Scientist: The target is a riboflavin-specific deaminase from Nostocales: MHDEGFMLAALRQSRKALPECLPNPPVGCVIVDADTEEIVAEGYTRAPGKHHAEADALYQIQGKAFNFLKMYVTLEPCSFHGRTPACALAIAQDSRIHEIYVSVVDPDPRNNGQGLNILKKSGKTVYVGLCAHEVNLFINQYLLT

The starting design is a 63-residue minibinder: NEAISRQIAKDILTYLYKKYGGKFLSDEEIYKKAEKMVKRIKHPKKILKIFMKEYRKLRRKLQ

This is the structural model for those sequences.
Amino acid sequence: MHDEGFMLAALRQSRKALPECLPNPPVGCVIVDADTEEIVAEGYTRAPGKHHAEADALYQIQGKAFNFLKMYVTLEPCSFHGRTPACALAIAQDSRIHEIYVSVVDPDPRNNGQGLNILKKSGKTVYVGLCAHEVNLFINQYLLT
Amino acid sequence: NEAISRQIAKDILTYLYKKYGGKFLSDEEIYKKAEKMVKRIKHPKKILKIFMKEYRKLRRKLQ
């Protein structure tokens, strides 16, 4: 019910990434406090070398206490990163985040489900495919084939 | 879809033109910058072709 609305909000954030995020795909992320049903952070893919959407959102709640967060992200969190922890690892290590909704699986062979596996292995509840049609209509032209 | 490719090309043109303070770089230099941005997008050659056409058009208009 509310989950679709939050994913569409993440999709709306992802549109702000263009064109500055290129060649990285335009991703959006929202974080919701389950206790209040309010969005507490919104992020999108920044310029190359800057934050991914998830990291952009997590930075906004750095140092804040929450009992139960839900994360909505338009593309599977990355399982690989050079100098910073992969976004999937950062999410897995955040005890405040209990549920993660991922719209589209990342077809990049370096990721391709590995981000989801990291999240699942960490004990997070992971839902895949929410609003996938709507998100794909936007993001598909920006993904590796 | 050609309309999507055209919109991407125009968005990149606006971004790069603003990024470089309204200065026109050489065709080779601006092409390399746009190419870097589109290397992971579907139909990058089509987007770059439209981008260069619009870049040259803009340069003619503002000179």

How does it sit?

Colleague: Along the binder's first helix, Ile4 meets target Gln141, Ile8 meets target Tyr142, Ile12 meets target Leu22, and Tyr15 covers target Pro19 and Glu20. Its second helix contributes Met37, and the following loop lies against target Leu22 to Asn24 and the stretch around Tyr142. All structures and binding effects here are computed, and would need confirming by experiment.

Scientist: What does the first round do with phenylalanine in place of the binder's Tyr15 and alanine in place of Met37?

Colleague: Both original residues touch target Pro19, with Tyr15 also against Glu20 and Met37 against Leu22. Predicted affinity falls sharply, and no reliable binding arrangement emerges. Losing the hydroxyl, the methionine's bulk, or both could be responsible.

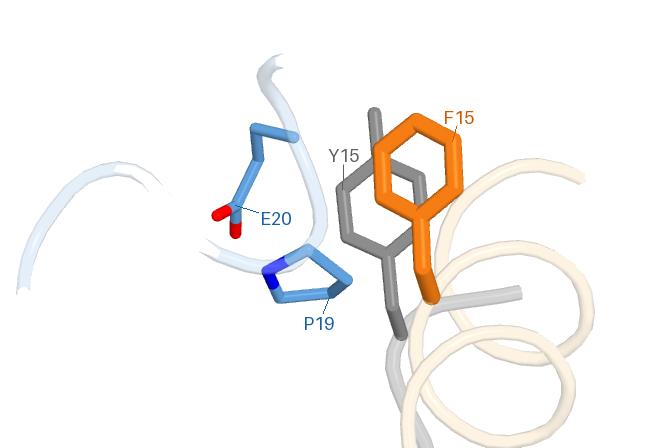
Phenylalanine in place of Tyr15 near target Pro19 and Glu20, with the old side chain gray, the new orange and target residues blue. In every panel, a dashed line is a polar contact in that particular model; the discussion ignores those that don't recur across predictions.

Scientist: And lysine in place of Tyr15, with asparagine in place of Ile41?

Colleague: Tyr15 covers target Pro19 and Glu20, while the loop's Ile41 rests on target Leu22 and Tyr142. The variant is predicted to bind far worse. Its placement is uncertain, perhaps because polar side chains suit these largely nonpolar surfaces poorly.

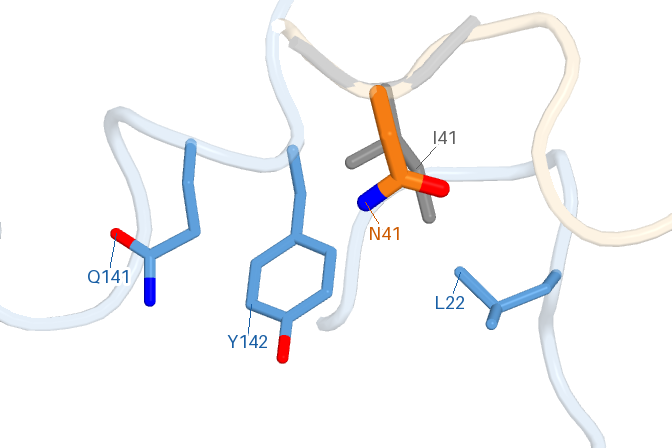
Asparagine in place of Ile41, overlaid on the earlier pose near target Leu22, Gln141 and Tyr142.

Scientist: What about arginine in place of Ile8 and glutamate in place of Ile12?

Colleague: The isoleucines contact target Tyr142 and Leu22, respectively. The pair of replacements is computed to be highly unfavorable. No convincing complex forms, plausibly because burying charges there is costly.

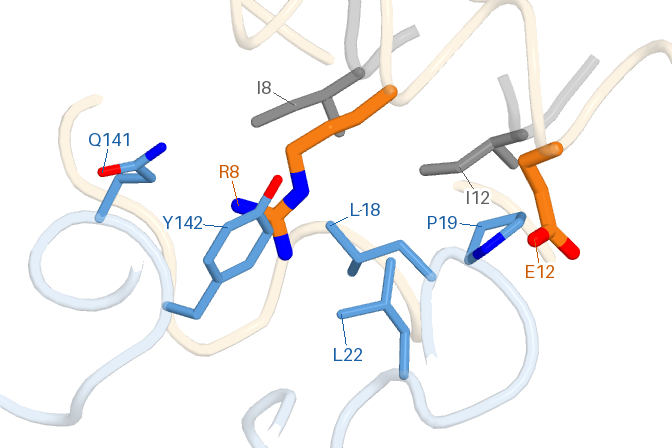
Arginine in place of Ile8 and glutamate in place of Ile12, overlaid on the earlier pose near target Leu22 and Tyr142.

Scientist: How about glutamate in place of Lys36 and arginine in place of Lys39?

Colleague: Lys36, in the second helix, grazes target Pro23, and the loop's Lys39 leans on it. Predicted affinity rises, and this becomes the parent sequence. The new residues touch that proline much as before, so the contacts don't explain the gain.

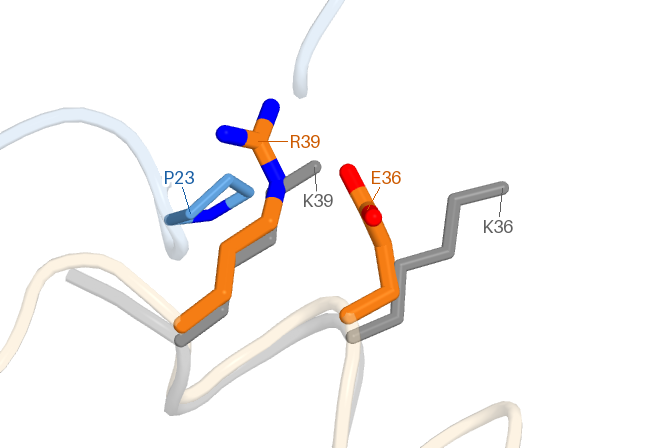
Glutamate in place of Lys36 and arginine in place of Lys39, beside target Pro23.

Scientist: What happens with lysine in place of Arg39 and lysine in place of Leu58?

Colleague: Arg39 lies against target Pro23; Leu58, in the third helix, has no lasting target contact. Predicted binding is essentially unchanged, so the parent sequence stays. Lys39 keeps the proline contact and Lys58 gains none, suggesting either basic residue can serve at 39 in this background.

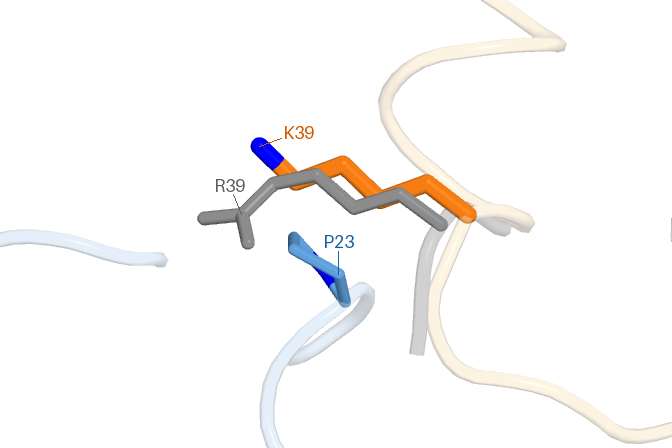
Lysine in place of Arg39, beside target Pro23.

Scientist: And arginine in place of Met37, with valine in place of Ile41?

Colleague: Met37 touches target Pro19 and Leu22, and Ile41 currently touches target Tyr142. The combination is predicted to strengthen binding and is carried forward. Arg37 rests on target Leu22 and hydrogen-bonds to the backbone of both Glu20 and Leu22. Val41 contacts target Leu22 and Tyr142, while binder Arg40 gains a backbone-to-backbone hydrogen bond with target Leu144. The added bonds probably help, though neither replacement can be credited alone.

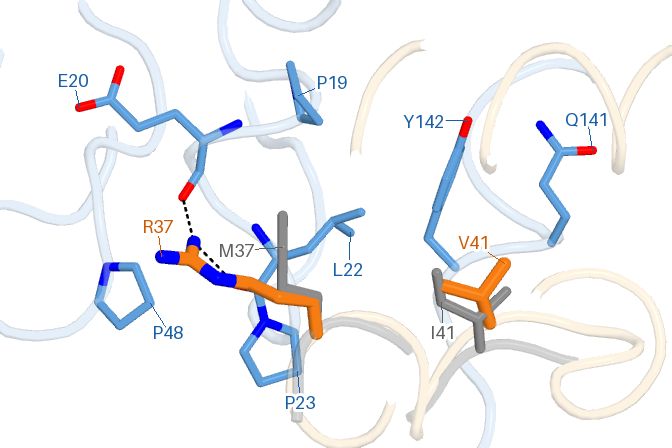
Arginine in place of Met37 and valine in place of Ile41, near target Glu20, Leu22 and Tyr142.

Scientist: What of phenylalanine in place of Arg40 and threonine in place of Val41?

Colleague: Besides that backbone bond, Arg40 touches target Pro23; Val41 meets target Leu22 and Tyr142. Predicted affinity falls steeply, with no dependable pose. Threonine brings a hydroxyl to a nonpolar contact, and phenylalanine may fit the loop poorly.

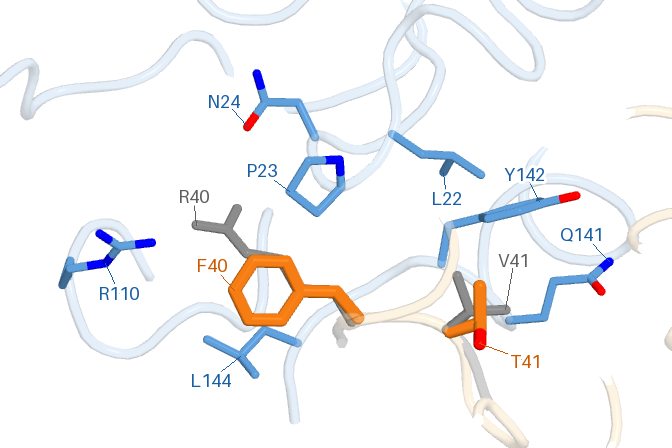
Phenylalanine in place of Arg40 and threonine in place of Val41, near target Pro23, Tyr142 and Leu144.

Scientist: How does glycine in place of Glu36 fare with histidine in place of Arg37?

Colleague: Glu36 brushes target Pro23, and Arg37 bonds to the target backbone at Glu20 and Leu22. This design is predicted to bind much worse and cannot be placed reliably. Glycine may loosen the helix, while histidine lacks arginine's reach.

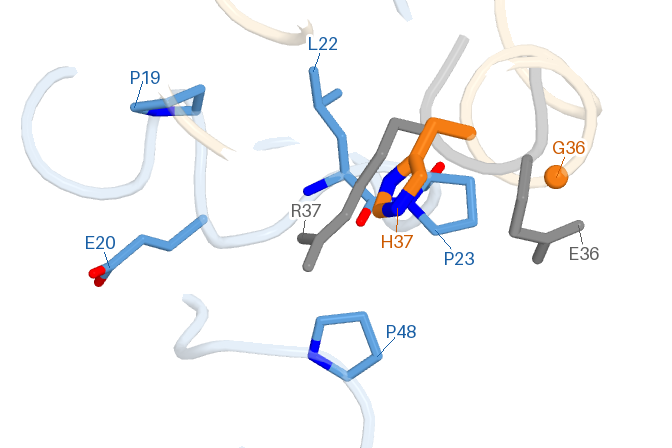
Glycine in place of Glu36 and histidine in place of Arg37, near target Glu20, Leu22 and Pro23.

Scientist: And leucine in place of Ile12, with asparagine in place of Thr14?

Colleague: Ile12 sits against target Leu22, while Thr14, on the same helix, makes no consistent contact. This round is computed to be favorable and supplies the new parent sequence. Leu12 only skims target Pro19, Asn14 has no steady partner, and binder Lys42 loses its contact with target Asn140, leaving the improvement unexplained.

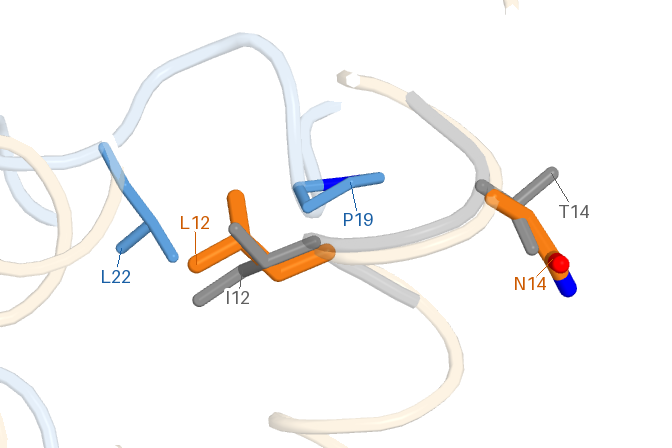
Leucine in place of Ile12 and asparagine in place of Thr14, with target Pro19 and Leu22.

Scientist: What about lysine in place of Arg39 and isoleucine in place of Val41?

Colleague: Arg39 meets target Pro23, and Val41 meets target Leu22 and Tyr142. The pair is predicted to weaken binding greatly. Those contacts persist, but Arg40 loses its backbone bond to target Leu144. The larger isoleucine may shift the loop, although lysine could contribute.

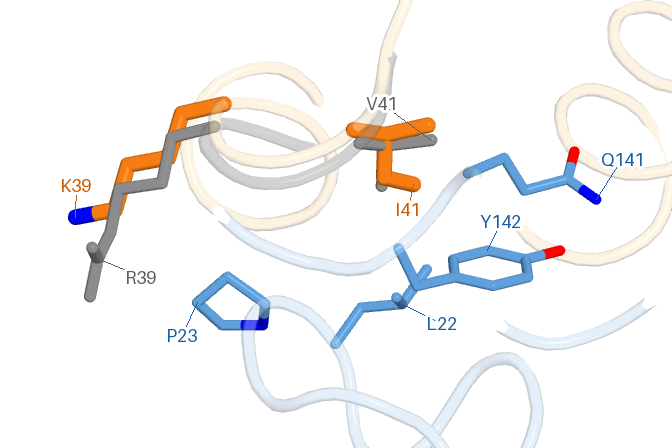
Lysine in place of Arg39 and isoleucine in place of Val41, near target Leu22, Pro23 and Tyr142.

Scientist: What comes of histidine in place of Arg37 and valine in place of Arg40?

Colleague: Both arginines bond to the target backbone, the first at Glu20 and Leu22, the second at Leu144. Predicted affinity falls a long way, and the pose is unresolved. Histidine may not reach its partners, and branched valine could distort the loop.

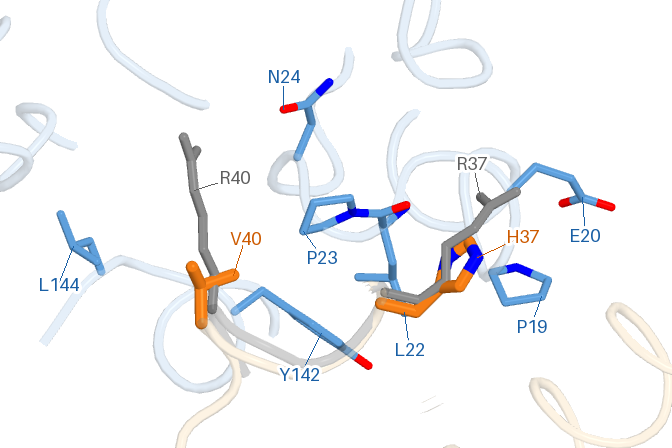
Histidine in place of Arg37 and valine in place of Arg40, near target Glu20, Leu22 and Leu144.

Scientist: And glutamate in place of Arg37, with alanine in place of Lys42?

Colleague: Arg37 holds target Glu20 and Leu22; the loop's Lys42 lies against target Gln141, their backbones hydrogen-bonded. The result is computed to be very unfavorable, without a trustworthy pose. Glutamate cannot donate arginine's hydrogen bonds and may repel target Glu20, while alanine offers less packing surface.

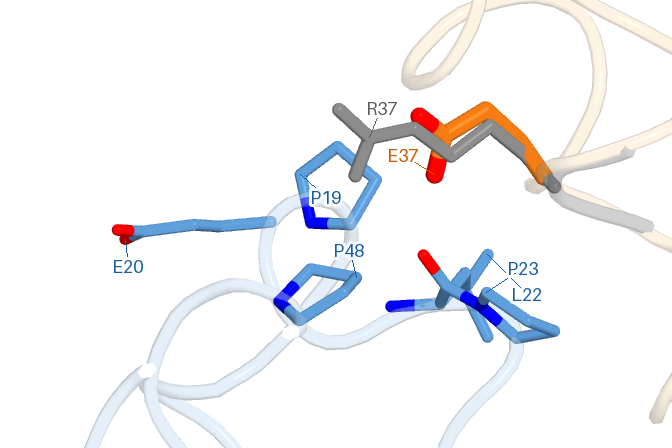
Glutamate in place of Arg37, overlaid on the earlier pose near target Glu20 and Leu22.

Scientist: How about glutamine in place of Ile4 and tryptophan in place of Lys42?

Colleague: Both existing residues touch target Gln141, Ile4 only lightly. The variant is predicted to bind far worse. It finds no clear position, possibly because tryptophan crowds the loop, though glutamine's effect isn't separable.

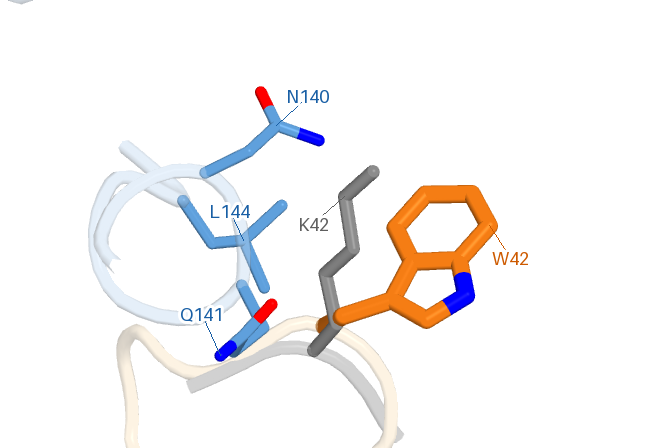
Tryptophan in place of Lys42, overlaid on the earlier pose near target Asn140, Gln141 and Leu144.

Scientist: What about asparagine in place of Leu12 and lysine in place of Arg39?

Colleague: Leu12 skims target Pro19, and Arg39 rests on target Pro23. Predicted affinity falls markedly. Asn12 grazes target Leu22, Lys39 keeps the proline contact, and one Arg37 bond moves along the target backbone from Glu20 to Pro19. A polar residue at 12 may alter how the helices settle.

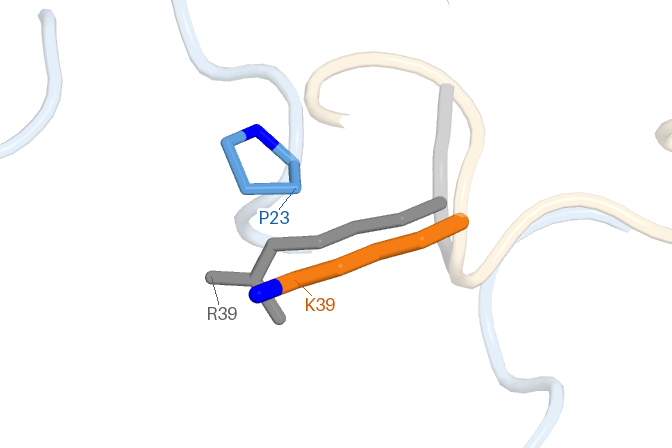
Lysine in place of Arg39, next to target Pro23.

Scientist: And lysine in place of Arg39, with leucine in place of Val41?

Colleague: The arginine contacts target Pro23, the valine target Leu22 and Tyr142. These replacements are predicted to weaken binding severely. Leu41 keeps both partners, but Lys39 hardly reaches the proline, and the loop loses its backbone bonds to target Gln141 and Leu144. Extra bulk at 41 may again displace the loop, though lysine accompanies it here too.

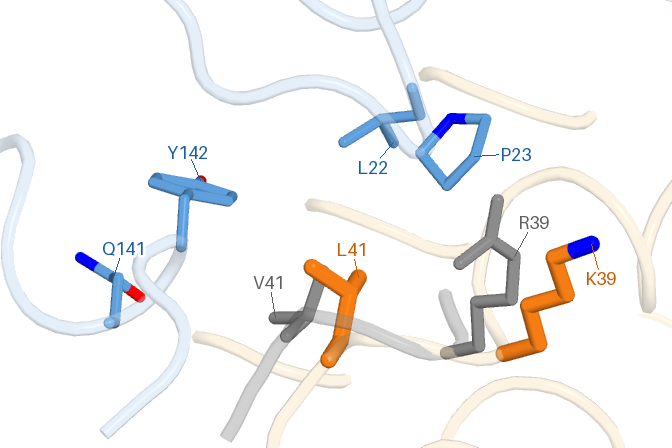
Lysine in place of Arg39 and leucine in place of Val41, near target Leu22, Pro23 and Tyr142.

Scientist: What happens with proline in place of Leu12 and arginine in place of Tyr15?

Colleague: Leu12 brushes target Pro19, and Tyr15 covers target Pro19 and Glu20. This design is predicted to bind much worse. The binder sits differently, with neither new residue in steady contact. Proline probably disrupts the helix, and the aromatic packing is lost.

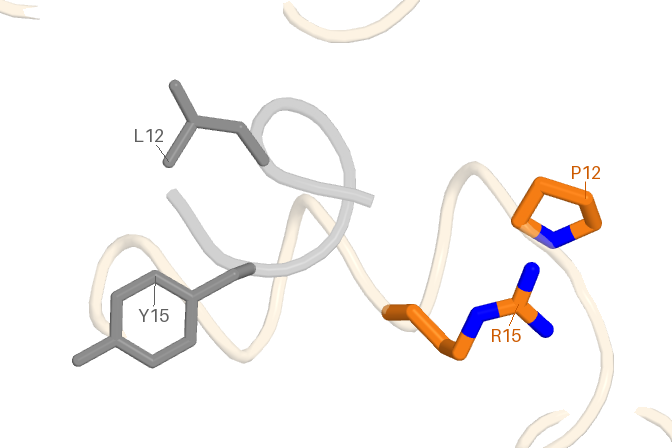
Proline in place of Leu12 and arginine in place of Tyr15, with the old binder overlaid on the new pose.

Scientist: Which design is best overall?

Colleague: The one carrying Leu12, Asn14, Glu36, Arg37, Arg39 and Val41, which has a confidently modelled interface and is predicted to bind far better than the start: NEAISRQIAKDLLNYLYKKYGGKFLSDEEIYKKAEERVRRVKHPKKILKIFMKEYRKLRRKLQ

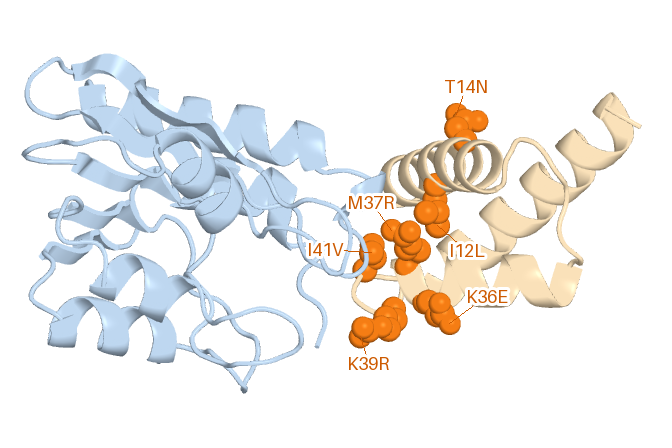
The whole final complex, with the target pale blue, the binder pale orange and side chains differing from the start as orange spheres.

Scientist: So what does this target want from a binder?

Colleague: On the first helix, the predictions favor nonpolar or aromatic side chains: Ile8 against target Tyr142, Leu12 near target Pro19, and Tyr15 over target Pro19 and Glu20. At binder position 37 they favor arginine, a long donor that reaches the target backbone. In the loop, they favor Arg39 against target Pro23 and compact, nonpolar Val41 against target Leu22 and Tyr142, with Arg40 and Lys42 bonding backbone to backbone with target Leu144 and Gln141.

Because the replacements come in pairs, individual preferences remain inferences. Still, the predictions argue against charge at binder positions 8 and 15, polar residues or proline at 12, short or acidic residues at 37, larger or polar ones at 41, and trading the long basic side chains at 40 and 42 for small or aromatic ones.